# Reading a nanobody interface on an SCP2 domain

## The starting complex

The target is an SCP2 domain-containing protein from Thermomonosporaceae, and the sequence shown may be one domain of it. The binder is a nanobody, a single antibody domain that reaches its target mainly through three loops, CDR1, CDR2 and CDR3. Both the structures and the effects described here are computed: each effect comes from comparing how a structure prediction model rates the interfaces, and nothing has been measured.

Target sequence: MSDALNALLDQIGTPKQLRELLAIEGVDDAFLEGFLQQAGAAPALDRIFGVMAERFSPERAGGRSGVVQWVVRMPDGDLPYRFAYGPHGATAERGTARRADVRLTVTAPVLVRLCAGRLNVVRALRERTLRFRGNPLVAARLPRWFDY

Starting binder sequence: EVQLLESGGGLVQAGDSLRLSCAASGRTFRIAAMGWFRQAPGKEREFVAAIGWFTGSTYYADSVKGRFTISRDNAKNTVYLQMNSLKPEDTAIYYCAASRPGYLGDLSEPSSYNYWGQGTQVTVSS

Modelled complex:
């Protein structure tokens, strides 16, 4: 892995930078899974969910509150992230919520593409690389609450 | 906002070893790299070592290569500096620093770092 690619991977902090990564030749689902396993899934997912919480817009969510349970599927086991949102912002933490309005199960490459605004949602649902359970209105509205 | 807290400093004799720790807290997802700098009395702050947050790529000042090792514990959001074969010239206040994502500067430069700890004193006597 070149020094330039290592610098990019350490420096990603925005959806635009994720789109730049995804545009590089050879960066496919297998590459993304391999990198996350090599780097340690938890630090990378902490970054992704932390950015998700920062980019949440309470105004776009109409001031509503709720909890989204994320489950990120990895070869070594699933990683849960609790995403709690409300009128004053959002937080994301490792762990499982006692109650969630929606539970979203994704593979790591699907999560990356979703955060970049580059996911074909219909195909991901058909292929079962994205699944949800719970309130379908929350699930359908959720992507509209973020800036890409 | 990221808070950094150094620990592990102290008084040792030449030839001894010492391990410094830097615990990161707060919005730690904003960390792209962490480093150690040191400042002796009357001198400017000097680069010691740095490590990339995800890739684990390490960088060292020439004066410490082979004697110091930087490492990271992902579970604890903590960076360590193992200092072996200490010399009186290593006497300084050691500062932990962190660079945020999107910053592509030279990791040996203090201006590349956005967050700084309070420092921990290391004194090496003859």
């Amino acid at each position: 892995m070149s020094d330039a690619l290592n610098a990019l991977l350490d420096q990603i902090g925005t959806p635009k930078q994720l789109r730049e990564l995804l545009a590089i030749e050879g960066v496919d689902d297998a590459f993304l899974e391999g990198f996350l396993q090599q780097a340690g899934a938890a630090p990378a997912l902490d970054r992704i969910f932390g950015v998700m919480a920062e980019r949440f817009s309470p105004e776009r969510a109409g001031g509503r509150s709720g909890v989204v349970q994320w489950v990120v599927r990895m070869p070594d086991g699933d990683l849960p992230y609790r995403f709690a949102y409300g009128p004053h912002g959002a937080t994301a933490e490792r762990g499982t919520a006692r109650r969630a309005d929606v539970r979203l199960t994704v593979t790591a490459p699907v999560l990356v593409r979703l955060c970049a605004g580059r996911l074909n949602v219909v195909r991901a649902l058909r292929e079962r690389t994205l699944r949800f359970r719970g309130n379908p209105l929350v699930a359908a509205r959720l992507p509209r609450w973020f800036d890409y | 906002e990221v808070q950094l807290l150094e620990s592990g400093g102290g008084l040792v004799q030449a030839g001894d070893s010492l391990r410094l720790s830097c615990a990161a807290s707060g919005r730690t997802f904003r960390i792209a790299a962490m480093g150690w700098f040191r400042q002796a009395p009357g001198k400017e702050r000097e680069f010691v070592a740095a490590i990339g947050w995800f890739t684990g790529s390490t960088y060292y000042a020439d004066s410490v290569k082979g004697r110091f090792t930087i490492s990271r514990d992902n579970a604890k959001n903590t960076v360590y500096l193992q200092m072996n074969s200490l010399k009186p010239e290593d006497t300084a206040i050691y500062y932990c620093a962190a660079s945020r994502p999107g910053y592509l500067g030279d990791l040996s430069e203090p201006s590349s770092y956005n967050y700084w700890g309070q420092g921990t004193q290391v004194t090496v006597s003859s």

Residue numbers simply count along each chain as shown, so they do not follow an antibody numbering scheme.

In the starting model, the binder sits on a mostly helical face of the target. CDR2 supplies F54, which packs on target residues D10, F35, P43, A44 and R47, while its backbone hydrogen-bonds to D10. Next to it, T55 packs on N6, L9 and D10 and also hydrogen-bonds to D10. CDR1 lies nearer the target's R47 and E54: F29 packs there, the backbones of F29 and I31 bond to R47, and R27 and R30 form salt bridges with E54. CDR3 meets target Q11, largely through backbone hydrogen bonds from G102 and Y103.

Each mutant below is compared with the reference, meaning the best design so far. At first, that is the starting design.

## CDR2 and CDR1 against the helices

F54 in CDR2 places an aromatic ring among target residues D10, F35, P43, A44 and R47. Does the substitution F54I make the binder bind the target better?

Prediction: No, it binds worse, and the reference stays as it was. The model finds no reliable placement for I54. A likely reason is that isoleucine, though still greasy, lacks the broad, flat ring that covers this patch.

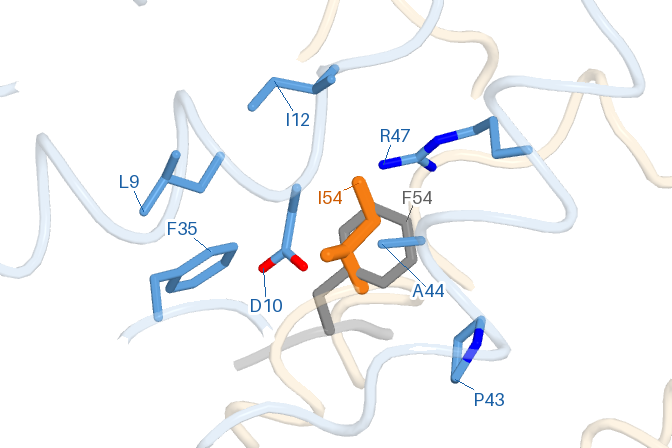
Close-up of F54I with target residues L9, D10, I12, F35, P43, A44 and R47; the old side chain is gray, the new one orange and the target blue. Each close-up shows one of several predicted models, with close polar atoms joined by dashes; some don't hold up in repeat predictions, and the text doesn't count them.

F29 in CDR1 packs on target residues D46, R47, G50 and E54, and its backbone hydrogen-bonds to R47. What happens to binding of the target when the binder carries F29I?

Prediction: Binding probably deteriorates, so F29 stays. No trustworthy position emerges for I29. Isoleucine perhaps gives up the aromatic contact while remaining bulky.

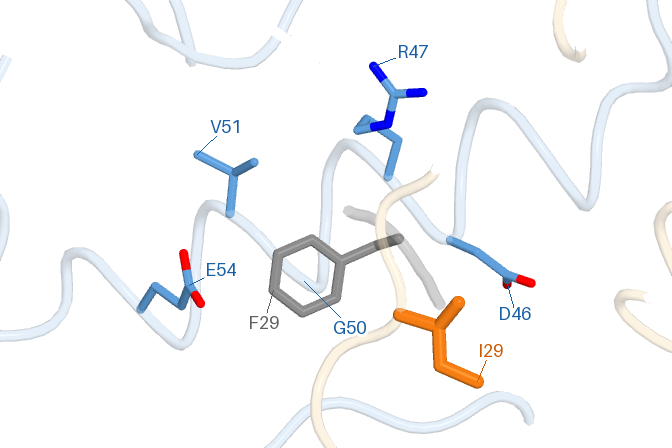
Close-up of F29I, laid onto the earlier design's pose, with target residues D46, R47, G50, V51 and E54.

G52 in CDR2 has no side chain and only grazes the target's D10. Does G52L disrupt the binder's association with the target?

Prediction: Yes, association is disrupted, and glycine is kept. The model cannot place L52 with confidence. Leucine adds greasy bulk close to a charged aspartate, which probably suits neither the space nor the chemistry.

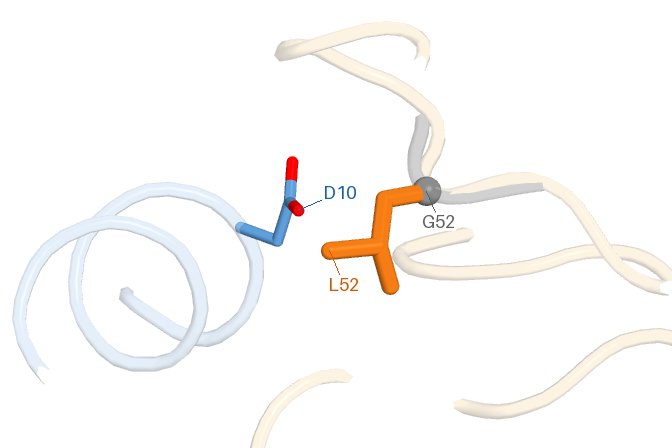
Close-up of G52L, laid onto the earlier design's pose, with target residue D10.

W53 makes slight contact with target D10 and R47, while its neighbor F54 holds the larger patch described above. Does the double mutant W53R+F54V bind the target better?

Prediction: No, it is expected to bind worse, and neither substitution is carried forward. Neither new residue has a dependable pose. Valine is smaller than phenylalanine and has no ring, which may cost contact at position 54, but the two changes came together, so their shares cannot be separated.

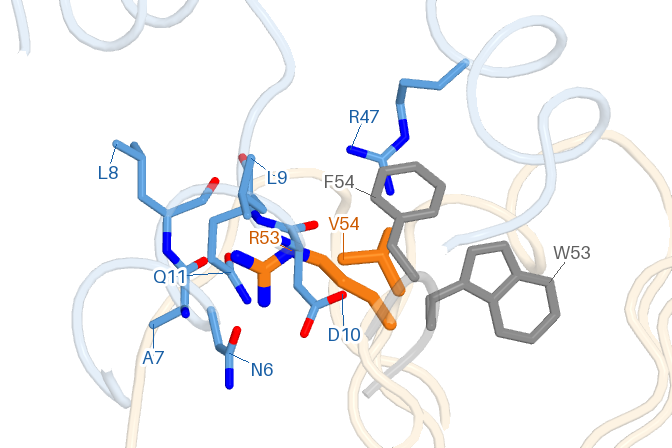
Close-up of W53R+F54V, laid onto the earlier design's pose, with target residues N6, A7, L8, L9, D10, Q11 and R47.

The reference still has F54 packed on D10, F35, P43, A44 and R47 of the target. What happens to binding when F54S replaces that ring with a small, polar side chain?

Prediction: Binding probably declines, and F54 remains. S54 is given no settled position. Serine is likely too small and too polar to replace the ring's contact with residues such as F35 and P43.

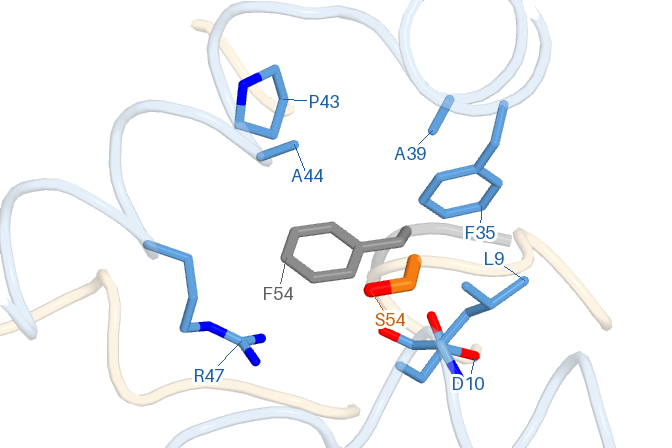
Close-up of F54S, laid onto the earlier design's pose, with target residues L9, D10, F35, A39, P43, A44 and R47.

## The E54 side and the CDR3 contact

R30 in CDR1 forms a salt bridge with target E54, and Y103 in CDR3 uses its backbone to hydrogen-bond to target Q11. Does R30W+Y103M disrupt the binder's association with the target?

Prediction: No, association is promoted, and both substitutions enter the reference. W30 loses the salt bridge but packs on the target's V51 and E54, while M103 keeps the backbone bond to Q11. The large aromatic surface of tryptophan may help, but the substitutions were not separated, so neither can be given the credit.

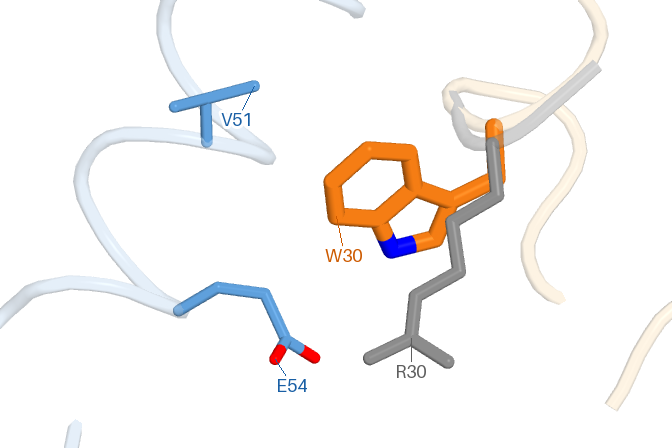
Close-up of R30W with target residues V51 and E54.

In the updated reference, G52 still only skims target D10. Does G52P make the binder bind better?

Prediction: No, it binds far worse, and glycine stays. P52 cannot be placed reliably. Proline is both bulkier and much stiffer than glycine, so the CDR2 loop may no longer be able to take the shape it needs.

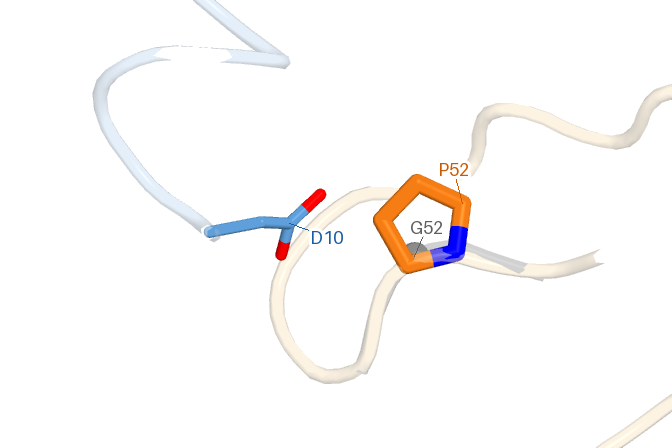
Close-up of G52P, laid onto the earlier design's pose, with target residue D10.

R100 in CDR3 has only a light touch on target Q11. What happens to binding when the binder carries R100K?

Prediction: Binding probably stays level, and the reference keeps R100. K100 shows no lasting contact with the target. Lysine preserves the positive charge, and there was little contact to lose, which fits the flat result.

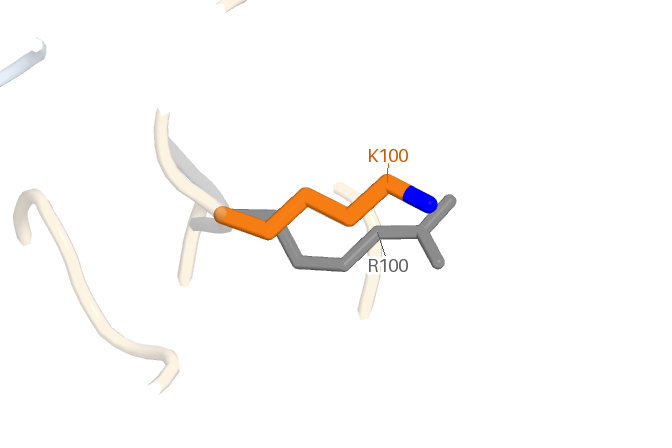
Close-up of R100K, with no target residue close enough to be drawn.

A32 in CDR1 is a small residue packed on target Q11. Does A32L disrupt the association?

Prediction: Yes, association is severely disrupted, so A32 is retained. The model offers no convincing pose for L32. Leucine is considerably larger than alanine, and this spot probably lacks room for it.

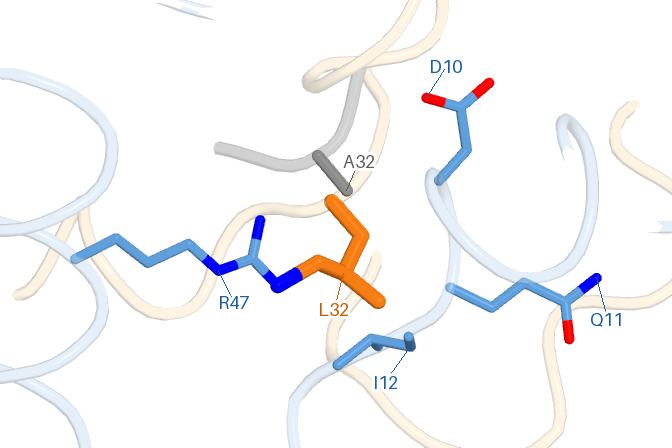
Close-up of A32L with target residues D10, Q11, I12 and R47.

## The I31 and T55 contacts

The backbone of I31 in CDR1 hydrogen-bonds to target R47. In CDR2, T55 packs on target N6, L9 and D10 and hydrogen-bonds to D10, partly through its backbone. Does the double mutant I31T+T55N bind the target better?

Prediction: No, binding is predicted to fall sharply, and neither substitution is kept. Both new residues lack a credible placement. Threonine is more polar than isoleucine, and asparagine is larger than threonine, so either swap could do harm; this mutant alone cannot say which matters more.

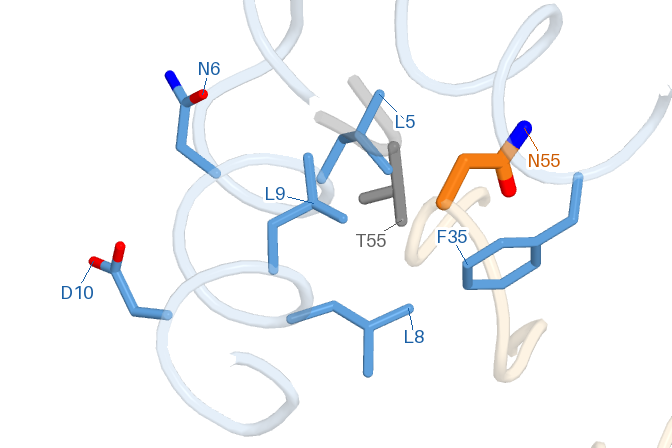
Close-up of T55N with target residues L5, N6, L8, L9, D10 and F35.

I31 is listed only for its backbone bond to target R47. What happens to binding when I31L swaps one greasy side chain for another of equal size but different branching?

Prediction: Binding probably deteriorates badly, and isoleucine stays. L31 has no secure pose. The listed contact does not explain so large a loss, because leucine has the same backbone; the changed side-chain shape may disturb the loop.

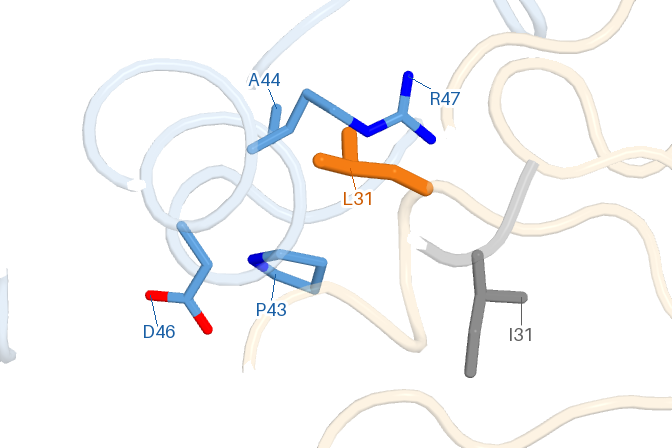
Close-up of I31L, laid onto the earlier design's pose, with target residues P43, A44, D46 and R47.

With I31 still in the reference and its backbone bonded to target R47, does I31F disrupt the association?

Prediction: Yes, association is heavily disrupted, and I31 is unchanged. F31 also goes without a firm position. The backbone bond again leaves the size of the effect unexplained, though a bulky ring may simply not fit where isoleucine sits.

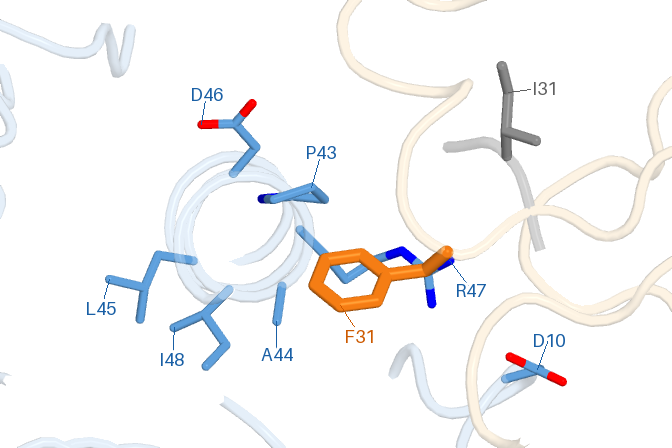
Close-up of I31F, laid onto the earlier design's pose, with target residues D10, P43, A44, L45, D46, R47 and I48.

## CDR3 and CDR1 around R47

P101 in CDR3 packs on target residues Q11 and R47. Does P101A make the binder bind the target better?

Prediction: Yes, binding is expected to go up, and A101 joins the reference. A101 still packs on R47 but no longer on Q11, so the contact list alone does not account for the gain. Alanine lacks proline's rigid ring, which may let CDR3 settle more easily.

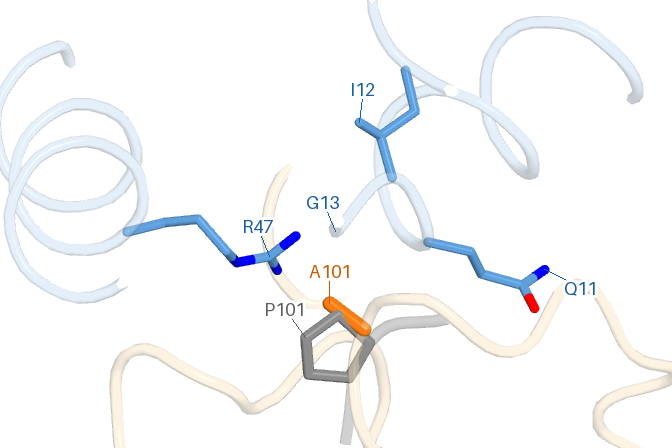
Close-up of P101A with target residues Q11, I12, G13 and R47.

F29 in CDR1 now packs on target D46, R47, G50 and V51, with its backbone still bonded to R47. What happens to binding when the binder carries F29S?

Prediction: Binding probably improves, and S29 is carried forward. S29 gives up the packing but keeps the backbone bond to R47. Nearby, W30 gains contact with the target's G13, R47 and G50, while the salt bridge from R27 to E54 disappears. The smaller serine may leave space for the tryptophan to spread over this surface.

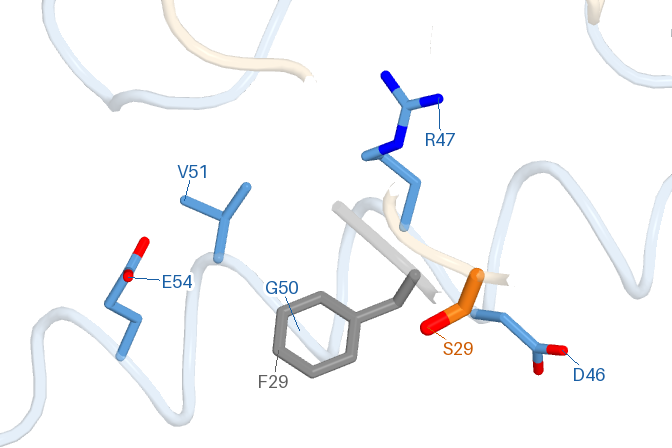
Close-up of F29S with target residues D46, R47, G50, V51 and E54.

## The D10 side of CDR2

G52 continues to brush target D10 without a side chain. Does G52Y disrupt the association?

Prediction: Yes, association is strongly disrupted, and G52 is kept. Y52 has no well-supported pose. Tyrosine brings a large ring to a position that held no side chain at all, so crowding is the likely cause.

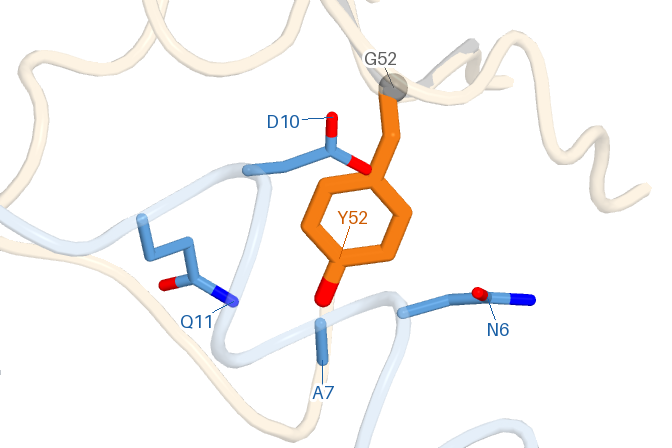
Close-up of G52Y, laid onto the earlier design's pose, with target residues N6, A7, D10 and Q11.

In the reference, the backbone of S29 bonds to target R47, and F54 packs on D10, F35, A39, P43, A44 and R47. Does S29P+F54Y make the binder bind better?

Prediction: No, it binds far worse, and both substitutions are dropped. Neither residue finds a dependable place. Proline stiffens the backbone at 29, and tyrosine adds a polar hydroxyl at 54; either could hurt, and the pair does not show which does.

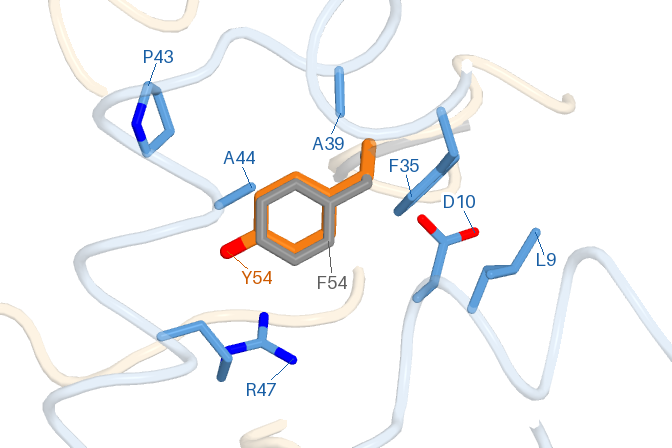
Close-up of F54Y, laid onto the earlier design's pose, with target residues L9, D10, F35, A39, P43, A44 and R47.

## The final complex and what the target wants

The overall best design carries F29S+R30W+P101A+Y103M and is predicted to bind far better than the starting design.

Final binder sequence: EVQLLESGGGLVQAGDSLRLSCAASGRTSWIAAMGWFRQAPGKEREFVAAIGWFTGSTYYADSVKGRFTISRDNAKNTVYLQMNSLKPEDTAIYYCAASRAGMLGDLSEPSSYNYWGQGTQVTVSS

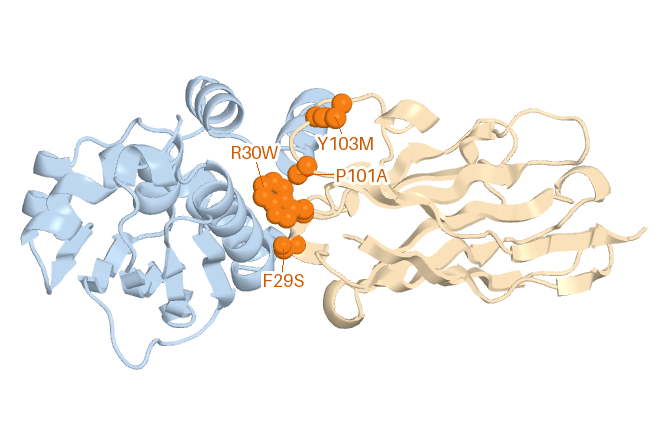
The whole final complex, with the target pale blue, the binder pale orange and the side chains that differ from the start shown as orange spheres.

The predictions favor a binder that keeps phenylalanine at 54, facing the target's F35, A39, P43 and A44. Isoleucine and serine each score worse there alone; valine and tyrosine also appear in losing mutants, but only alongside other changes. Beside it, position 52 favors glycine, since leucine, proline and tyrosine all lose. T55 has a rich set of contacts with N6, L9 and D10 and is worth keeping, though its one replacement came with a change at I31.

In CDR1, the predictions favor isoleucine at 31 and a small residue at 32. Tryptophan at 30 makes broad contact with G13, R47, G50, V51 and E54, but it arrived together with Y103M, so its own value is unproven. Position 29 favors serine over phenylalanine once W30 is present, while isoleucine loses in the earlier setting with R30.

In CDR3, alanine at 101 is favored over proline, and the backbone of G102 bonds to Q11 and Q17. R100 needs care: lysine made no real difference when the contact was slight, but in the final model R100 forms a salt bridge with E54, and lysine was not retested there. Above all, the predictions advise against adding bulk at 52 or 32, or trading away the ring at 54.